Researcher: The target is a bacterial HTH OST-type domain-containing protein.

Target sequence: MRKESIPVDLDIVNDIIKELFNKKDVIRTSDIIRQYCGGFYSNKGISAFRSFNAQFGKLLKRNEEFLGIHEVRAGVSEKDDLDHPTTTSEWEGSVS

Starting nanobody: QVQLQESGGGLVQPGGSLRLSCAASGSISSIGSMGWYRQAPGKQREQVATILRSGTAYYADSVKGRFTISRDNAKNTVYLQMNSLKPEDTAVYYCNAFFRVGRRGFADSWGQGTQVTVSS

Folding the sequences together gives this model.
Amino acid sequence: MRKESIPVDLDIVNDIIKELFNKKDVIRTSDIIRQYCGGFYSNKGISAFRSFNAQFGKLLKRNEEFLGIHEVRAGVSEKDDLDHPTTTSEWEGSVS
Amino acid sequence: QVQLQESGGGLVQPGGSLRLSCAASGSISSIGSMGWYRQAPGKQREQVATILRSGTAYYADSVKGRFTISRDNAKNTVYLQMNSLKPEDTAVYYCNAFFRVGRRGFADSWGQGTQVTVSS
Repeated sequence: MRKESIPVDLDIVNDIIKELFNKKDVIRTSDIIRQYCGGFYSNKGISAFRSFNAQFGKLLKRNEEFLGIHEVRAGVSEKDDLDHPTTTSEWEGSVS
Repeated sequence: QVQLQESGGGLVQPGGSLRLSCAASGSISSIGSMGWYRQAPGKQREQVATILRSGTAYYADSVKGRFTISRDNAKNTVYLQMNSLKPEDTAVYYCNAFFRVGRRGFADSWGQGTQVTVSS
């Protein structure tokens, strides 16, 4: 089992990513978080360095090779699950 | 805040079965994935099974086909049905869950653990 600073199983993250790519060519960090954690909420009032969303994004970036993804856009505007404005990153599958 | 309480551990002979339960309490409307981990003496804690809010389940290879994870969202409880138990399954079993923390994101919580001992 792969371990990270947040207790997220990368093998499960990898399976979520594969499932999302079955539906879309471009996937968002926010959608991965929704599947794993059951929701997506803005970081308002929390340091970006210490926020769960930022830590999750860093986990994806740090593990791009294992997960078979690469970041194609940052700072993409969207709303969280409480309809608050926020941003996320978008990813595509990596060509080998 | 979410508190987790495991139950259902015990002593069982090889080939036997046990069912573990983990009940979540507290601020439970926001619980996401839940799972079971185990730690044998002198070893690192390892993932056993994880279930997403959707019901999708994941298993370690060593328990596939013998263990089944399920959840009852109405009771905020996750279960681990353990069949065909082996001495190698002897460990303390811990429950883990992700849950929403205010507007600041998510955290996880761990239970105190329940001992499973498989011995003749």

Modeller: Every structure and binding outcome here is computed, and none is measured.

Researcher: Numbering sequentially along each chain, should the binder replacement G32I go into the affinity-maturation round?

Modeller: No; it is predicted to undermine binding. G32, in CDR1, only grazes the target's Y36, C37 and G38, and with isoleucine there the complex has no reliable predicted arrangement. A branched side chain may not fit so near that stretch, or the loop may need glycine's flexibility.

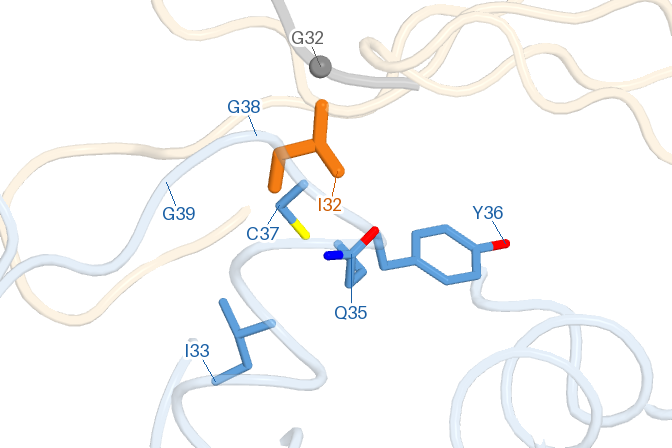
G32I is laid onto the earlier design's pose near target Y36, C37 and G38, with the old side chain gray, the new one orange and target residues blue. Only one of the repeated predictions is pictured each time, with dashes for its possible hydrogen bonds; the text goes by what most predictions agree on, which may be fewer bonds.

Researcher: Give me a call on G32K: keep, cut, or indifferent?

Modeller: Cut; predicted binding worsens. Glycine's light contact again gives way to an uncertain binding mode. Lysine is flexible and charged where isoleucine is stiff and greasy, so their shared result suggests that the difficulty is added bulk or the loss of glycine's backbone freedom.

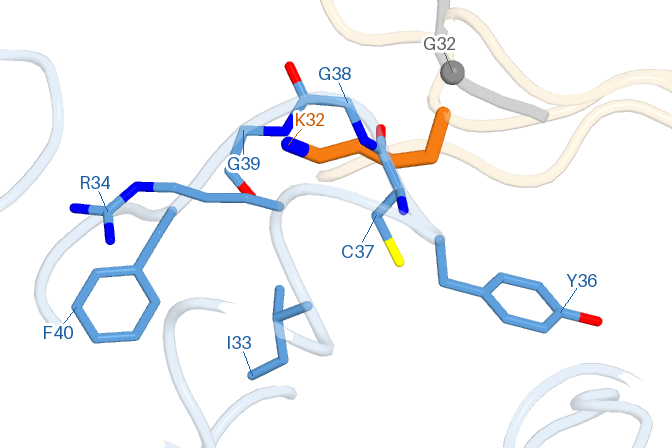
G32K is overlaid on the earlier design's pose beside target R34, Y36, C37 and G38.

Researcher: Weaker or stronger: the binder with Y58P?

Modeller: Weaker, by prediction. Y58, in CDR2, rests against the target's I12 and D15, while the proline variant cannot be placed with confidence. Proline removes those tyrosine contacts, restricts the backbone and lacks an amide hydrogen, so it may also distort this part of the binder.

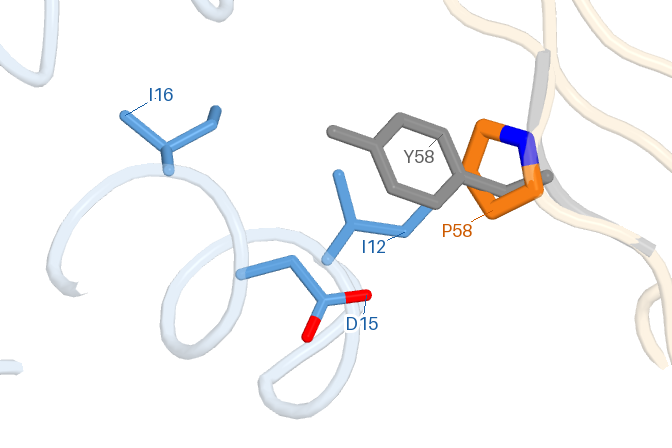
Y58P is overlaid on the earlier design's pose near target I12, D15 and I16.

Researcher: What happens to affinity for the target when L52Y is introduced into the binder?

Modeller: Predicted affinity falls. L52, also in CDR2, makes a hydrophobic contact with the target's I16. The tyrosine variant has no dependable placement, so I can only infer that a longer, rigid ring with a polar tip suits this spot less well than leucine. The starting design remains the baseline.

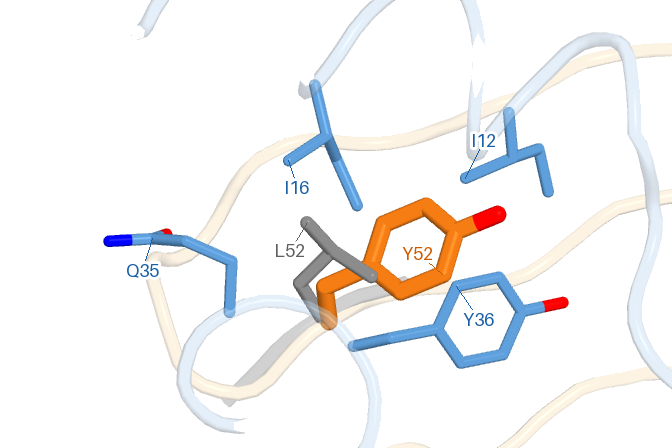
L52Y is overlaid on the earlier design's pose among target I12, I16, Q35 and Y36.

Researcher: Characterise the binding outcome of D108V.

Modeller: Improved binding is predicted, and this variant becomes the baseline. Position 108, in CDR3, lies against the target's P7 both before and after. Proline's nonpolar ring offers a carboxylate no partner, so valine probably makes the contact without the cost of stripping water from a charge. Elsewhere, binder Q47 gains contact with target D9, and binder L52 with target Y36. The gain comes even though binder R103 approaches the target's K44, another positive charge.

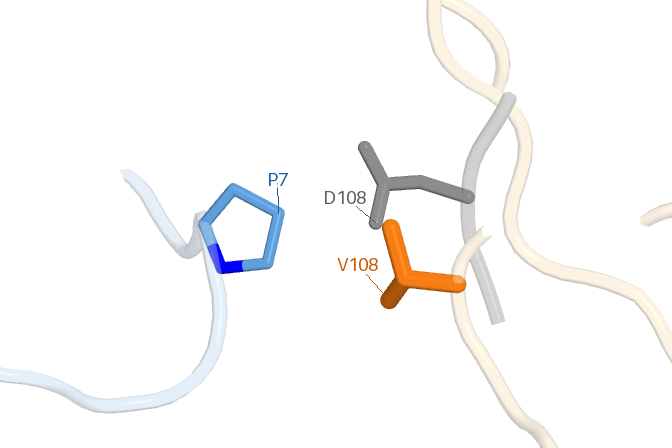
D108V is shown beside target P7.

Researcher: Should F98M go into the maturation round?

Modeller: Optional; predicted binding seems unaffected, so the baseline keeps F98. This CDR3 ring sits among the target's P7, V8, Y36, C37 and F52. Methionine retains P7, Y36 and F52 but loses the other two. Meanwhile binder Y37 meets target P7, and binder V108 reaches target I6 and F52. The patch appears to accept another sizeable hydrophobic residue, perhaps because the neighbours compensate.

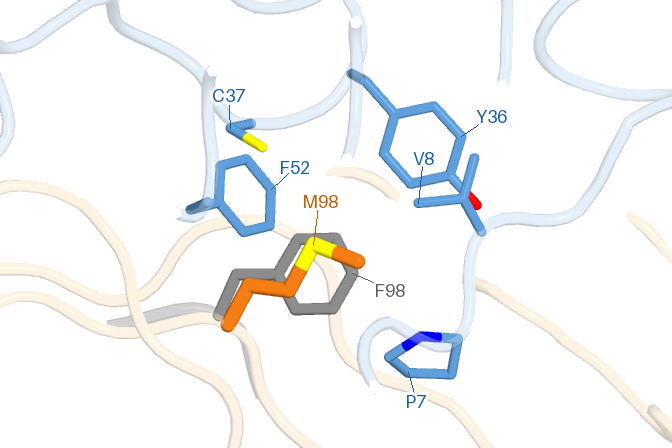
F98M is shown among target P7, V8, Y36, C37 and F52.

Researcher: Keep, cut, or indifferent on R100N?

Modeller: Indifferent; modelled binding is flat, and R100 stays. Arginine at this CDR3 position leans on the target's Y41, and asparagine does too. That suggests the contact needs neither arginine's length nor its positive charge.

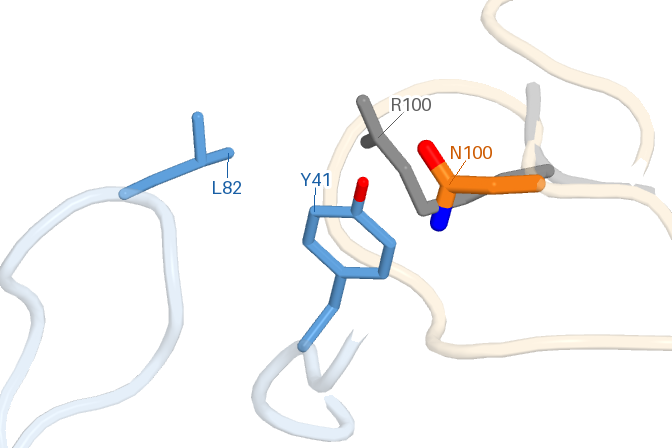
R100N is shown with target Y41 and L82.

Researcher: Is the binder weaker or stronger with Y58I?

Modeller: Much weaker in the prediction, so the replacement is dropped. Tyrosine's contacts with target I12 and D15 give way to a complex with no trustworthy arrangement. Isoleucine might seem a natural partner for I12, but hydrophobicity is apparently not enough. Like proline, it has no polar side-chain group for a surface that also carries aspartates, and its branched shape may fit poorly.

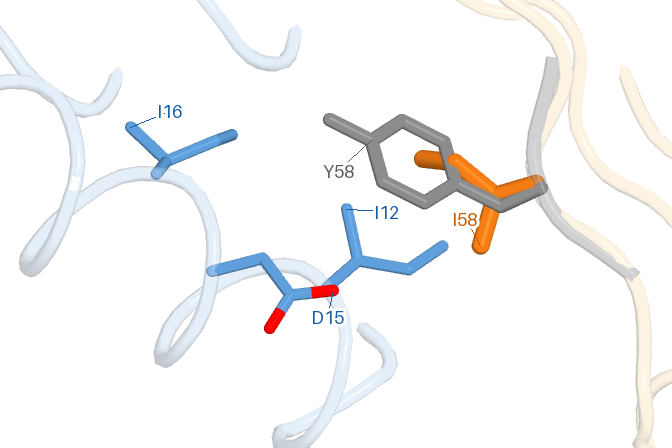
Y58I is overlaid on the earlier design's pose near target I12, D15 and I16.

Researcher: What happens to affinity with S33N?

Modeller: Computed affinity falls, and S33 is retained. In CDR1, serine touches the target's Y36 and hydrogen-bonds to its backbone, and asparagine does both as well. The visible loss is in CDR2, where binder R53 gives up its hydrogen bond to the backbone of target G38. The larger residue may nudge the loops, but the contacts at position 33 do not explain the drop.

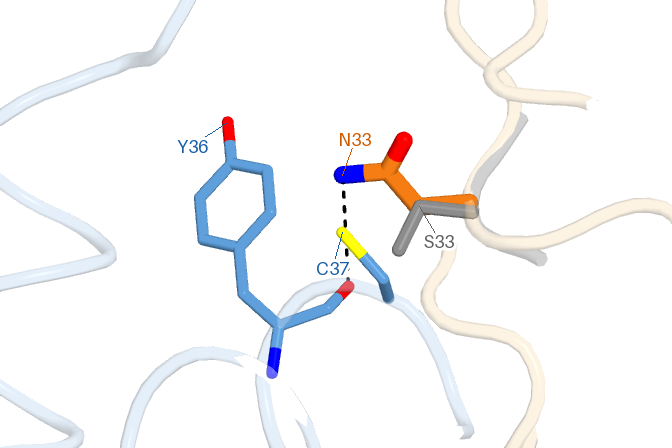
S33N is shown next to target Y36 and C37.

Researcher: How would you characterise T50R?

Modeller: Essentially unchanged binding is predicted, so T50 stays. This CDR2 threonine contacts the target's I12. Arginine preserves that contact, plausibly through its aliphatic stem, and extends to target Y36. New hydrogen bonds also link binder Q47 to target D9 and binder R103 to target H84. There seems to be room for a longer side chain, but the extra contacts bring no clear benefit.

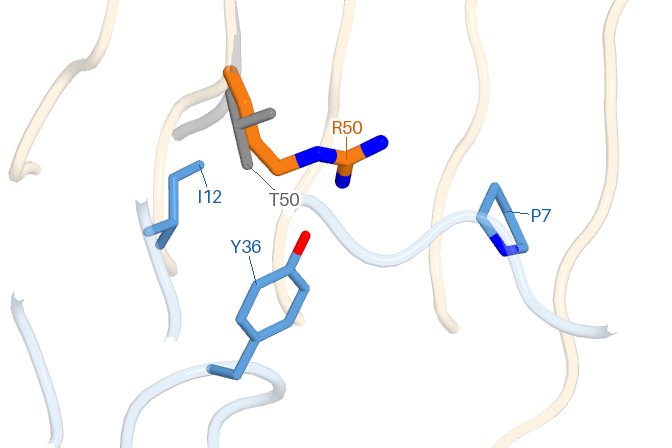
T50R is shown with target P7, I12 and Y36.

Researcher: Should F106W go into the maturation round?

Modeller: Yes; it is predicted to boost binding and joins D108V in the baseline. In CDR3, phenylalanine lies against the target's C37, G39, Y41 and F52. Tryptophan keeps all of these, adds G38 and hydrogen-bonds to the backbone of G39. Glycines leave the target's backbone exposed, which probably suits a broad ring carrying an NH donor. The gain survives the loss of packing between binder S33 and target Y36, and between binder Q47 and target D9.

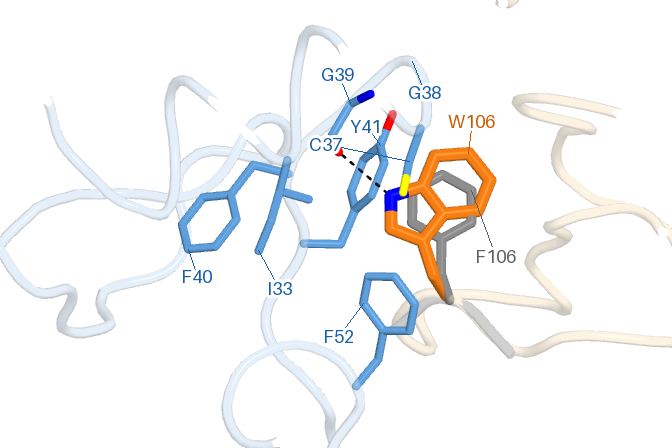
F106W is shown against target C37, G38, G39, Y41 and F52.

Researcher: Your call on G105S: keep, cut, or indifferent?

Modeller: Indifferent; predicted binding is level, and the baseline keeps glycine. G105, in CDR3, only brushes the target's Y41 and S42. Serine settles against Y41 and hydrogen-bonds to its backbone, bonds to target N43 through backbone, and bonds to target N53 as well. Binder R103 also touches target H84. These new hydrogen bonds may merely replace ones to water, which would explain why they add so little.

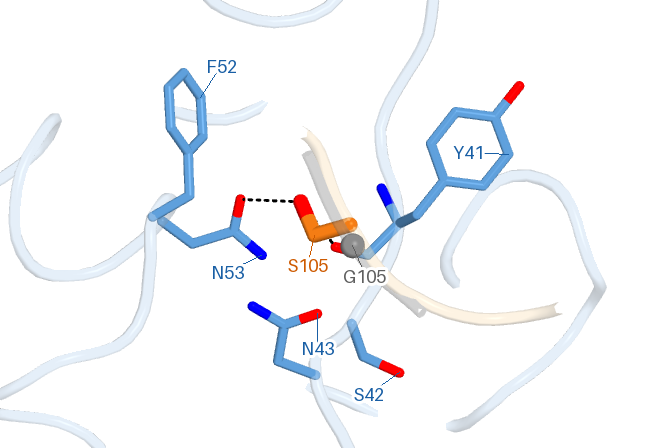
G105S is shown among target Y41, S42, N43 and N53.

Researcher: Weaker or stronger with Y58N?

Modeller: Stronger, as modelled, so it enters the baseline alongside D108V and F106W. Tyrosine touches the target's I12 and D15. Asparagine keeps I12, leaves D15, and instead contacts and hydrogen-bonds to target D9. A compact amide can donate a hydrogen bond to that carboxylate, which the side chains of proline and isoleucine cannot, and this may be its advantage.

Researcher: Does the rest of the interface respond?

Modeller: It does. Binder Q47 also hydrogen-bonds to target D9, binder S33 regains its packing against target Y36, and binder Y37 trades a hydrogen bond to target P7's backbone for packing. Binder S33 and R53 lose hydrogen bonds to the backbone of target C37 and G38, respectively. The interface seems to shift toward D9. It also follows that losing R53's bond need not be harmful, which leaves the S33N result unexplained.

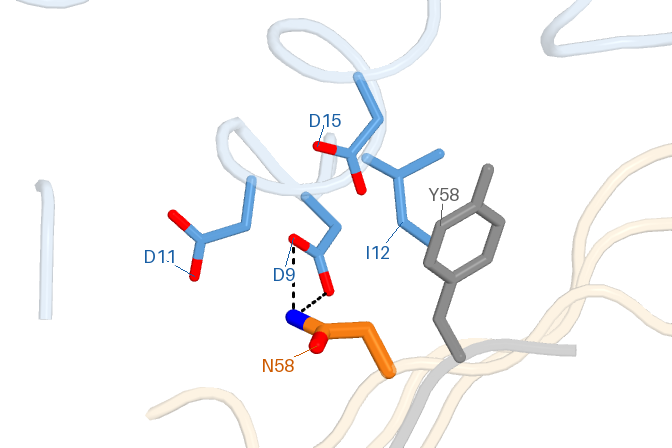
Y58N is shown with target D9, D11, I12 and D15.

Researcher: What does Y59R do to affinity?

Modeller: Predicted affinity holds steady, and Y59 stays. Neither tyrosine nor arginine at this CDR2 position makes lasting contact with the target, and the only addition is binder Q47 resting against target D9. The side chain presumably points away from the interface, so its charge matters little.

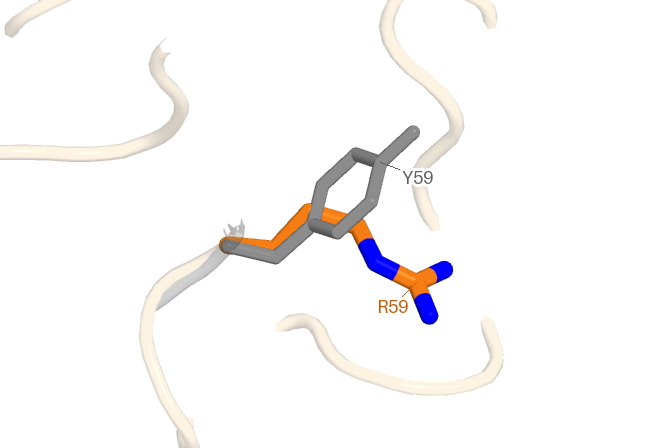
Y59R is shown with no target residue close enough to be drawn.

Researcher: Characterise the outcome of T50G.

Modeller: Severely impaired binding is predicted, so threonine stays. In the current baseline, T50 hydrogen-bonds to the target's D9 and nestles against D9 and I12. Glycine hardly reaches either. Binder V108 also loses target F52, and a new contact between binder Q47 and target D9 does not compensate. Since arginine is tolerated in an earlier baseline, the likely requirement is a side chain that fills the space beside I12, with polar character helping near D9.

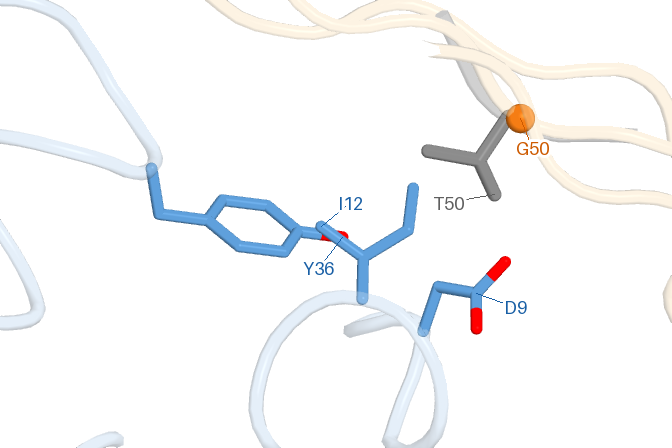
T50G is shown near target D9, I12 and Y36.

Researcher: Should W106F go into the maturation round?

Modeller: No; it is predicted to undermine binding badly. W106 lies against the target's C37, Y41 and F52 and hydrogen-bonds to the backbone of G39. Restoring phenylalanine removes the donor, shrinks the ring and leaves no convincing bound arrangement. Phenylalanine does support a defined complex while the binder still has Y58, so the arrangement with N58 may depend on tryptophan as an anchor.

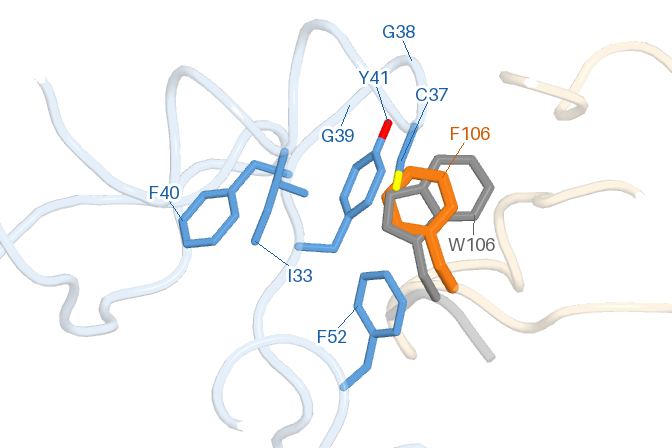
W106F is overlaid on the earlier design's pose near target C37, G39, Y41 and F52.

Researcher: Which design comes out best overall?

Modeller: The one carrying Y58N+F106W+D108V. Its predicted binding is far better than the starting design's, and its interface is modelled with confidence.

Final sequence: QVQLQESGGGLVQPGGSLRLSCAASGSISSIGSMGWYRQAPGKQREQVATILRSGTANYADSVKGRFTISRDNAKNTVYLQMNSLKPEDTAVYYCNAFFRVGRRGWAVSWGQGTQVTVSS

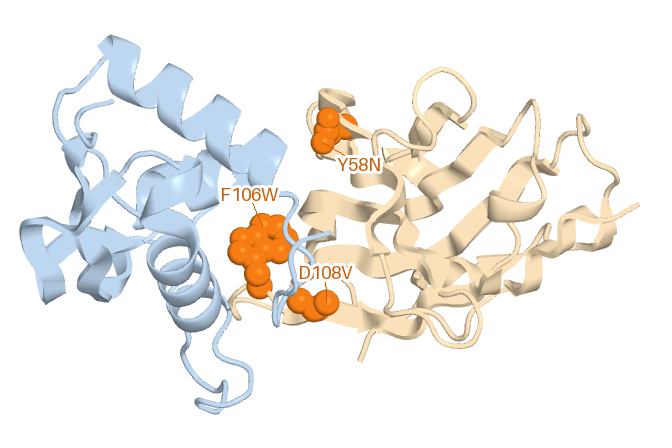
The whole final complex is shown with the target pale blue, the binder pale orange and the side chains that differ from the start as orange spheres.

Researcher: What does this target want from a binder?

Modeller: The predictions favor nonpolar cover for the target's I6, P7, V8 and F52. That means valine over aspartate at binder position 108 and phenylalanine or methionine at 98, with framework Y37 and W110 also resting on target P7. At binder position 106 they favor tryptophan, which spans target C37, Y41 and F52 while bonding to the G39 backbone. Around target D9 and I12, they favor compact polar side chains that both pack and donate hydrogen bonds, as binder T50 and N58 do, supported by Q47's bond to D9. Binder L52 supplies hydrophobic contact with target I12 and Y36.

Binder positions 59, 100 and 105 tolerate the replacements tried without clear gain. The predictions argue against bulky residues at 32, asparagine at 33, glycine at 50, tyrosine at 52, proline or isoleucine at 58, and a return to phenylalanine at 106.